Substitutions in a minibinder against oxidized purine nucleoside triphosphate hydrolase

The target is oxidized purine nucleoside triphosphate hydrolase.

Target sequence: MGATRLYTLVLVLQPQRVLLGMKKRGFGAGRWNGFGGKVEEGETVEEGAKRELQEESGLTAGTLHKVGQITFEFVGSPEPMDVHIFCTDHVQGTPTESDEMRPQWFQLDQIPFNDMWPDDSYWFPLLLQKKKFLGHFRFQGQDTIVAHTLREVDQL

Starting binder sequence: VSESIIEIGKKLALRMAARLHGLSPSEYKKVISTFNKKTGILEVKILEKNGLTYIVGFDLYLKVSLKKLMKKFGVEYKED

Here is the predicted structure of the unmutated complex.
């Protein structure tokens, strides 16, 4: 019935800080998030991840490391979101505000989980410990997780 | 929330682990469940023999959504 839609998410994660963006409009507006979006026709998931990072933050990524994959289901929506999550600490440029995002660095002990999607509290600790993961999150609305799975894995 | 719904939630979690990830009881080292009365979240943590962790969580207060999930994974429960 509904086809899974591919999305990317990039966390620019350095030893003492992570770059997040305040989503200014559209889906997820008002929340801090990593940078990403839909994968377009004719590009790989990694190509889409780099493109979205550049468009939303002005940054050009070096090597992206695949760190996770999470499927989101929203009650009442037929199309699951399949989000491929990448991390990098090597970027060129200066974070620049776009029409979509207002970038800001956060110290790792000051990540604003209360102003992020609620699933982030579950998997960010794994990300910060350099662990790889697979997850599934079922939402009712945008604020309530009705069920989830989260599994550490050796390989994606 | 009754003790019986918590036990059914544990069964559901293990069924999901098996069906979604192929994780069978032979691969478990330990299964730990924690229910938070304040939030309604039942968390079932499976410590795998290979050292990795698998977690399943449910909001047991969201009964309509819980019943749908039980039906999806073939877990029967008589609601109070």
């Amino acid at each position: 019935m509904g086809a899974t839609r591919l999305y990317t998410l990039v966390l620019v994660l350095q030893p003492q800080r992570v770059l997040l963006g305040m989503k200014k409009r559209g889906f997820g507006a008002g929340r801090w998030n990593g940078f990403g979006g839909k994968v377009e026709e004719g590009e790989t998931v990694e190509e889409g991840a780099k493109r979205e990072l550049q468009e939303e933050s002005g940054l050009t990524a070096g090597t992206l490391h695949k760190v996770g994959q999470i499927t989101f289901e929203f009650v009442g929506s037929p199309e699951p979101m399949d989000v491929h999550i990448f991390c990098t600490d090597h970027v060129q440029g200066t974070p620049t505000e776009s029409d979509e995002m207002r970038p800001q660095w956060f110290q790792l002990d000051q990540i604003p989980f209360n102003d992020m999607w609620p699933d982030d509290s579950y998997w960010f600790p794994l990300l910060l410990q350099k662990k790889k993961f697979l997850g599934h999150f079922r939402f009712q609305g945008q604020d309530t997780i009705v069920a989830h799975t989260l599994r550490e894995v050796d390989q994606l | 929330v009754s003790e019986s719904i918590i036990e059914i939630g544990k069964k559901l979690a293990l069924r999901m682990a098996a069906r979604l990830h192929g994780l069978s009881p032979s691969e478990y080292k330990k299964v730990i469940s924690t229910f938070n009365k304040k939030t309604g979240i039942l968390e079932v943590k499976i410590l795998e023999k290979n050292g990795l962790t698998y977690i399943v969580g449910f909001d047991l207060y969201l009964k309509v959504s819980l019943k749908k999930l039980m039906k999806k994974f073939g877990v029967e429960y008589k609601e109070d």

All structures and changes in binding described here are computed, and none has been measured.

The first variant carries G57S in the binder's third strand, and predicted affinity falls sharply. In the starting design, G57 makes a backbone-to-backbone hydrogen bond with target H148, part of a pairing between binder and target strands. With serine, no reliable bound structure emerges. A side chain may be awkward to fit into this pairing, though there are no new contacts to confirm that. The starting design remains the parent, the design on which the next variant is built.

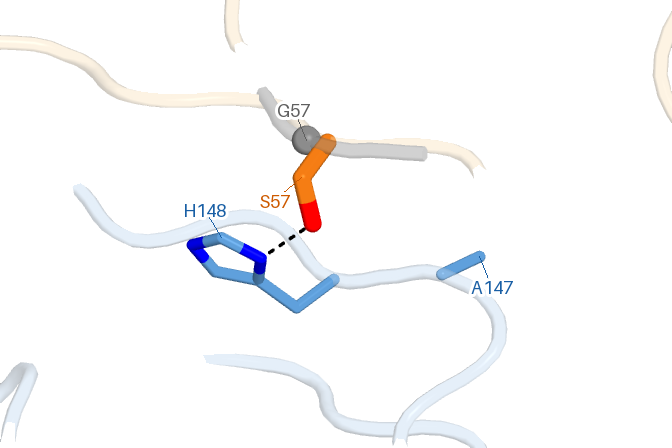
G57S beside target A147 and H148, with the old side chain in gray, the new one in orange and target residues in blue. Throughout, dashed lines are the polar contacts of just the one model drawn; the description keeps to bonds found in a majority of the models.

K72E, in the binder's second helix, is predicted to stabilize the complex greatly. The lysine only grazes target E73, whereas the glutamate forms a salt bridge with target R138. Reversing the charge probably helps by giving that arginine an acidic partner in place of another positive group. This variant becomes the parent.

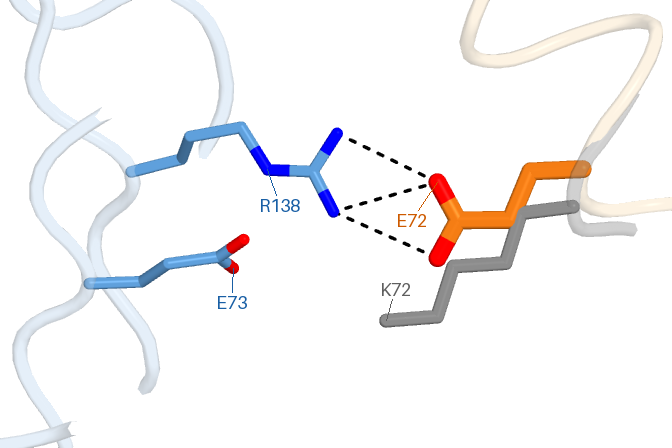
K72E with target E73 and R138.

With M16T in the first helix, predicted affinity falls a long way, so M16 stays. Both side chains make only marginal contact with target T149, which explains little. However, binder H21 loses its backbone hydrogen bond to target R151. Threonine is shorter, beta-branched and less suited to a helix, so it may disturb how this helix presents H21.

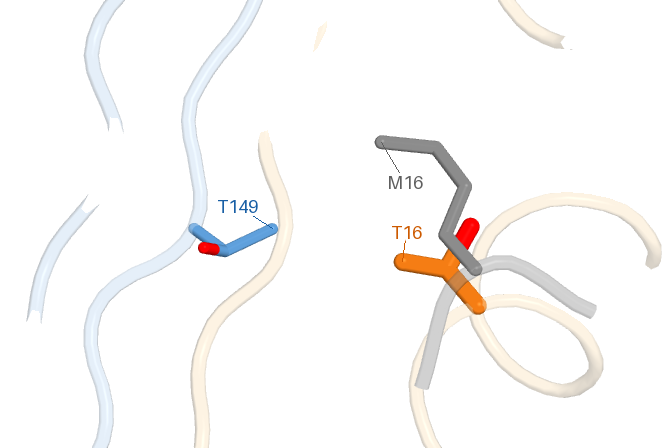
M16T with target T149.

L52K, in the third strand, leaves predicted affinity about where it was. The leucine lies against target E152 and V153. Lysine keeps the E152 packing, gives up V153 and forms salt bridges with target E152 and D154. These may only just repay the lost packing and the cost of taking water away from the charges. The parent keeps L52.

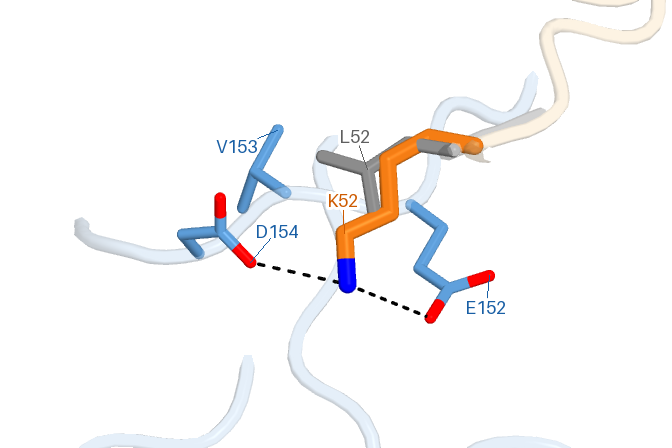
L52K with target E152, V153 and D154.

L62Y, in the loop after the third strand, is predicted to destabilize the complex. Leucine rests against target V146, and tyrosine keeps that contact while adding packing and a hydrogen bond with target Q140. Elsewhere, target R138 gains a hydrogen bond from binder S65 but loses its salt bridge with binder E72. The bulkier ring seems to gain its contacts at the expense of a more valuable charge pair, and it is not carried forward.

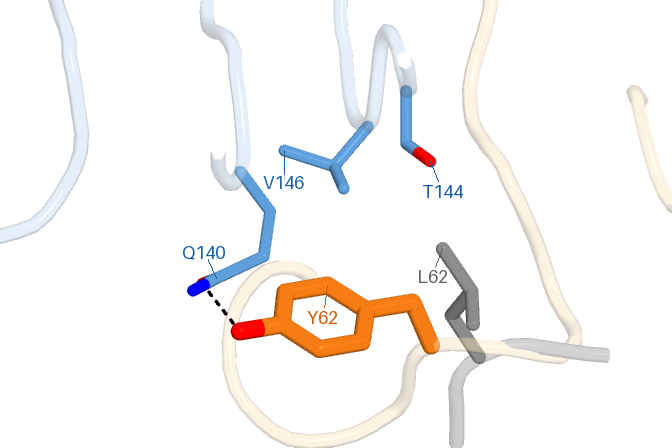
L62Y with target Q140, T144 and V146.

The next variant has Y54D in the third strand, and its predicted affinity falls steeply. The parent's tyrosine lies across target T149 and R151, while the variant cannot be placed on the target with confidence. An acid near an arginine might look attractive, but aspartate is short, favors strands poorly and offers little nonpolar surface, any of which could account for the loss. The parent is unchanged.

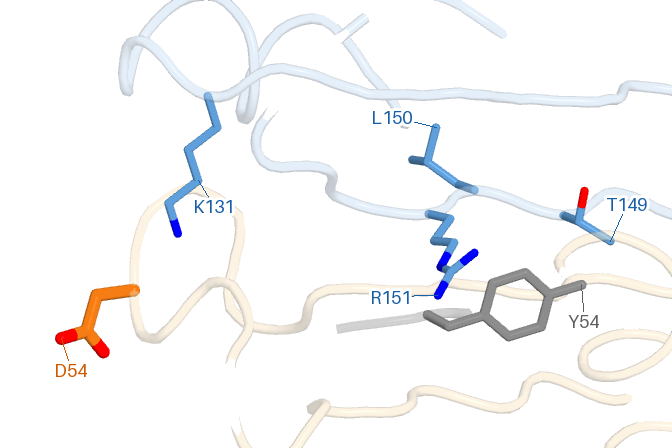
Y54D overlaid on the parent's pose, with target K131, T149, L150 and R151.

H21T, in the first helix, lowers predicted affinity and is dropped. Threonine still sits against target R151, as histidine does, but the backbone hydrogen bond to that residue is gone. The side chain at this position apparently helps to hold the main chain where the bond can form.

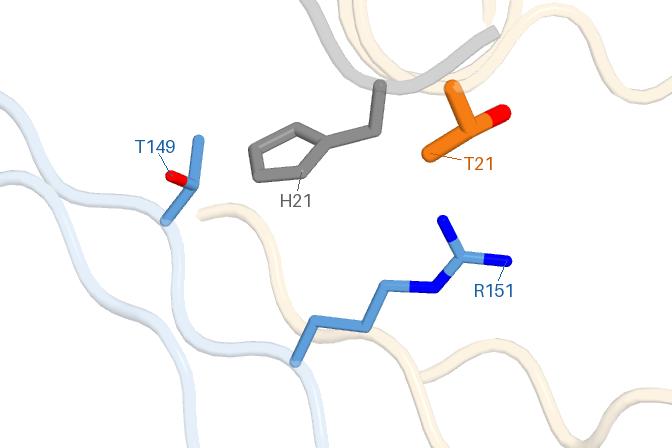
H21T with target T149 and R151.

G57S, made this time on the parent containing E72, is predicted to destabilize the complex, though less severely than before. Serine preserves the backbone pairing with target H148 and adds another hydrogen bond to it, and binder H21 gains contact with target L134. These contacts do not explain the loss. Strain from fitting a side chain here is one possibility, and glycine, preferred in both backgrounds, stays.

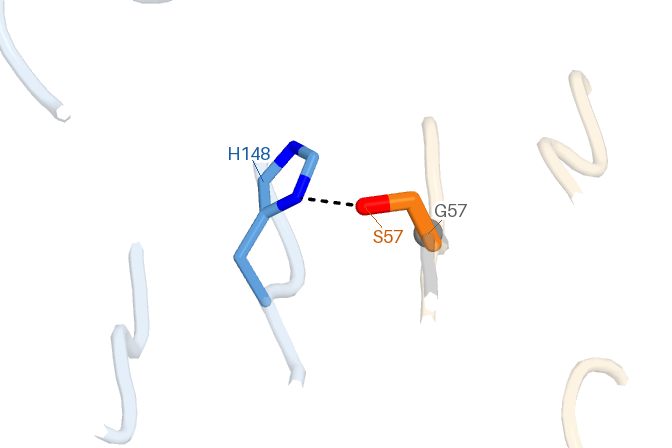
G57S with target H148.

K63I, in the second helix, makes no appreciable difference to predicted affinity. Neither lysine nor isoleucine holds a persistent contact with the target, so the added hydrophobic surface presumably has nothing there to work on. K63 is retained.

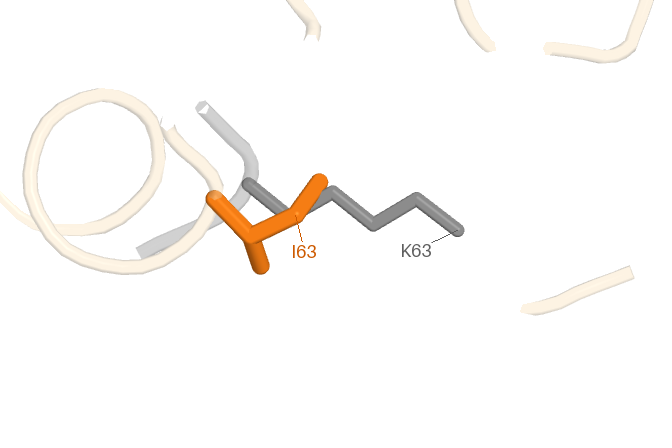
K63I, with no target residue near enough to be drawn.

Y54R in the third strand comes together with L69F and E72M in the second helix, and the combination is predicted to destabilize the complex severely. In the parent, Y54 covers target T149 and R151, L69 lightly brushes target R138 and A147, and E72 pairs with R138. The variant gives no trustworthy bound structure. Methionine cannot make the salt bridge, and arginine would bring positive charge near target R151, but the damage cannot be assigned to any one substitution. None is kept.

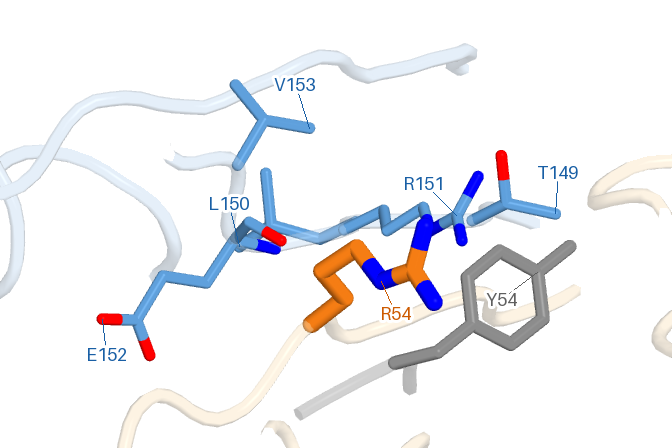
Y54R overlaid on the parent's pose, with target T149, L150, R151, E152 and V153.

For L52A, in the third strand, the fall in predicted affinity is large. Leucine's packing against target E152 and V153 shrinks to a glancing contact with E152, and binder H21 loses its backbone hydrogen bond to target R151. Since lysine is tolerated here, a long aliphatic stretch may be what supports this end of the interface. L52 stays.

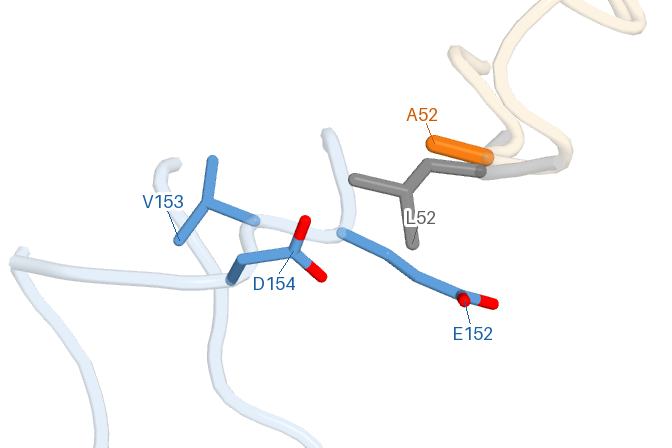
L52A with target E152, V153 and D154.

With Y54L, also in the third strand, predicted affinity rises substantially. Where tyrosine contacts target T149 and R151, leucine contacts L150 and R151. The binder's first helix also engages more fully, with L20 meeting target H136 and H21 meeting target L134 and T149. A plausible reading is that leucine supplies the nonpolar packing that aspartate cannot, while leaving more room for the helix than tyrosine does. The new parent carries both K72E and Y54L.

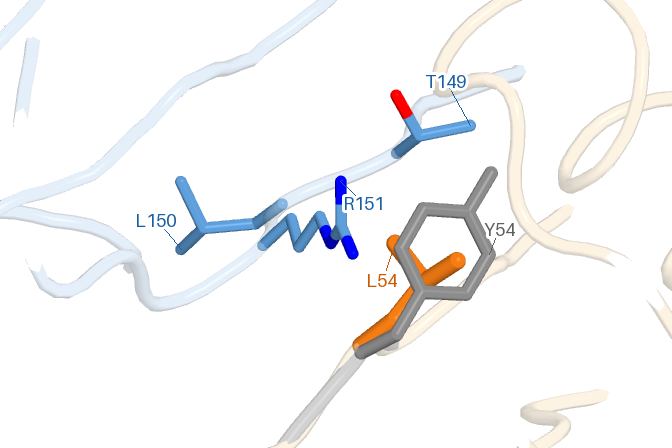
Y54L with target T149, L150 and R151.

L52E is predicted to destabilize the complex strongly and is discarded. Of leucine's contacts with target E152 and V153, glutamate keeps the latter, and it adds a salt bridge to target R151 and a hydrogen bond to the backbone of target D154. Binder L23 also reaches R151. However, the new carboxylate lies close to the negative charge of D154, and binder H21 loses its backbone hydrogen bond to R151, as it does with L52A. Those costs seem to outweigh the gains, which fits this acidic stretch tolerating lysine.

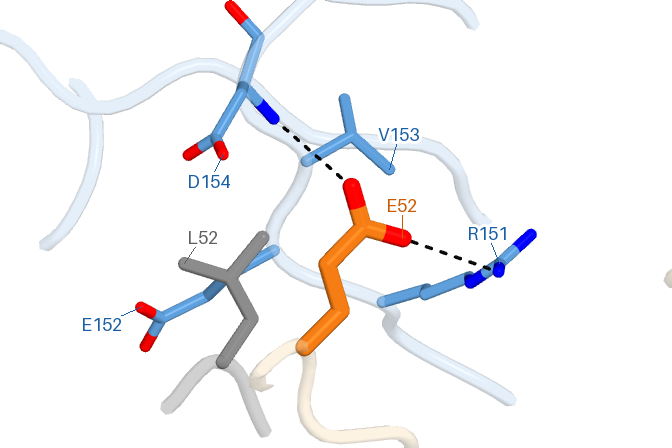
L52E with target R151, E152, V153 and D154.

When the first helix takes H21W, predicted affinity falls. Tryptophan touches the same target residues as histidine, L134, T149 and R151, but lacks the hydrogen bond to T149 and the backbone hydrogen bond to R151. Packing is also lost between binder L20 and target H136, and between binder L54 and target L150. Together with H21T, this suggests that histidine has both the size and the polar groups for the site, and it remains in the parent.

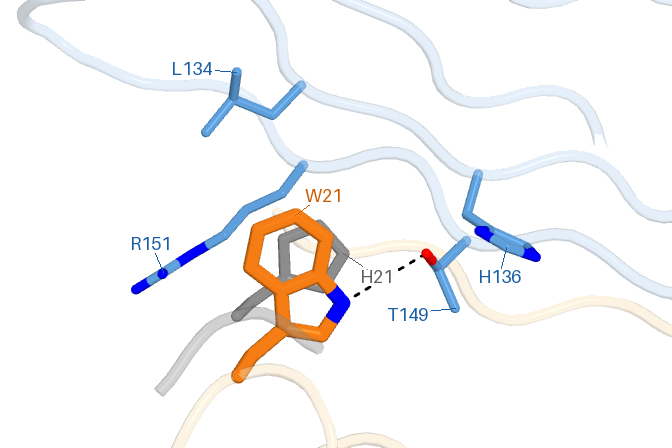
H21W with target L134, H136, T149 and R151.

S65Q, in the second helix, leaves predicted affinity essentially unchanged. Serine in this parent only skims target V146, while glutamine extends against target V75, Q140 and V146. An unfavorable approach between binder E72 and target E73 also disappears. The contacts do not explain why no benefit follows, and the parent stays as it is.

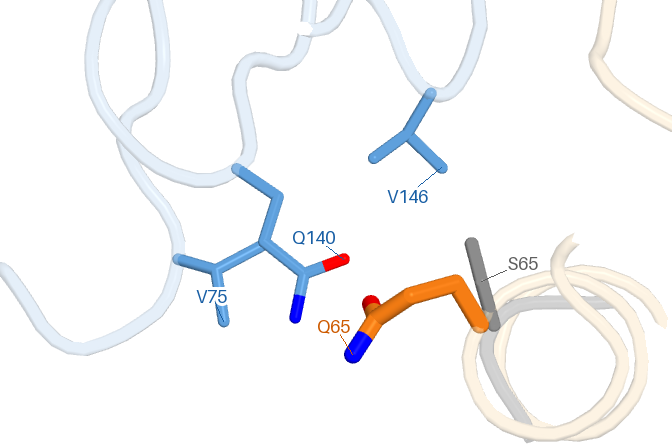
S65Q with target V75, Q140 and V146.

S65A is likewise predicted to be neutral and is not adopted. Alanine settles against target V146 more fully than serine, and binder E72 again ceases to crowd target E73. Serine, alanine and glutamine all fare similarly, so the position appears permissive.

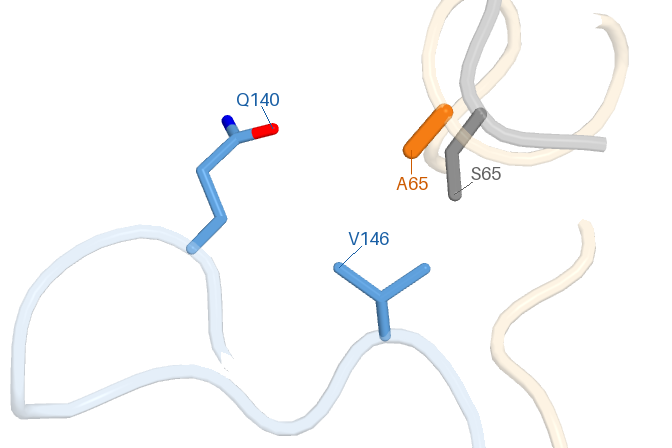
S65A with target Q140 and V146.

Combining I8Q in the first helix, F58I in the third strand and S65Q in the second helix is predicted to stabilize the complex. Position 8 has no lasting target contact before or after. F58 rests on target A147, whereas I58 only brushes V146 and A147, and Q65 replaces serine's slight contact with packing against target V75 and V146. Binder M16 now packs against target T149, and binder E72 is no longer close to target E73. Because S65Q alone is neutral, the gain probably needs at least one of the other substitutions, but their contributions cannot be separated. All three are kept.

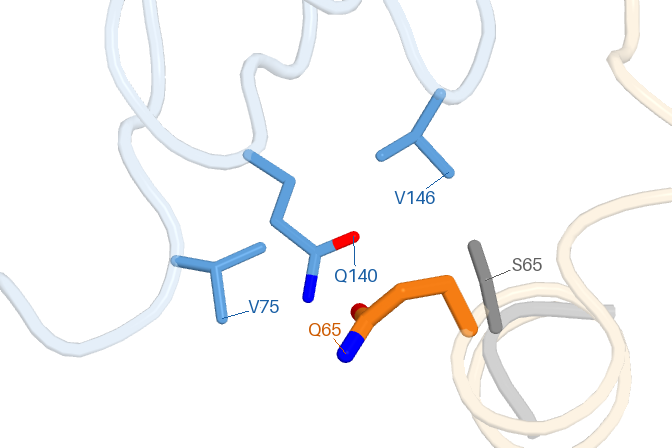
S65Q in the combined variant, with target V75, Q140 and V146.

This last variant is the best overall. It carries I8Q, Y54L, F58I, S65Q and K72E, has a confidently modelled interface, and is far above the starting design in predicted affinity.

Final binder sequence: VSESIIEQGKKLALRMAARLHGLSPSEYKKVISTFNKKTGILEVKILEKNGLTLIVGIDLYLKVQLKKLMKEFGVEYKED

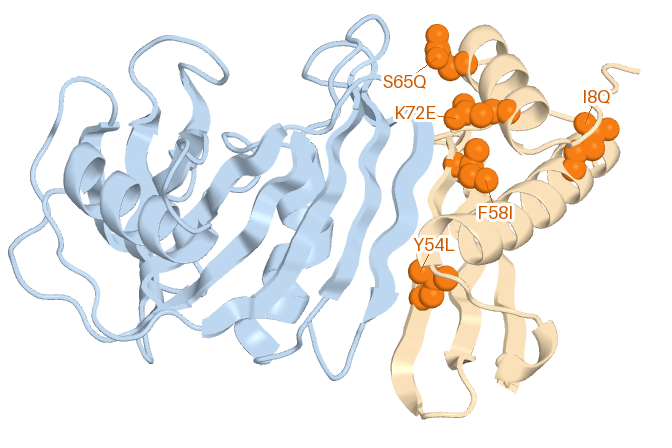
The whole final complex, with the target in pale blue, the binder in pale orange and side chains that differ from the start as orange spheres.

Against this target, the predictions favor a binder that pairs a strand with the target's own, through backbone hydrogen bonds from binder T53, I55, G57 and D59 to target E152, L150, H148 and V146, respectively. Along that binder strand they prefer glycine to serine at 57, a medium-sized hydrophobic residue such as leucine at 54, and a side chain with enough aliphatic length at 52, either leucine or lysine.

Around the strand, they favor acidic partners for the target's arginines, with binder E72 facing R138 and binder E48 facing R151, although position 48 is never varied. In the first helix they prefer methionine to threonine at 16, and histidine at 21, where it both packs and hydrogen bonds. Leucine suits binder position 62 better than tyrosine, while 63 and 65 tolerate the alternatives tried.

The choices to avoid in the binder, going by these predictions, are aspartate at 54, alanine or glutamate at 52, and threonine or tryptophan at 21. More generally, they disfavor new local contacts that come at the cost of the salt bridge to target R138 or the backbone hydrogen bond from binder H21 to target R151.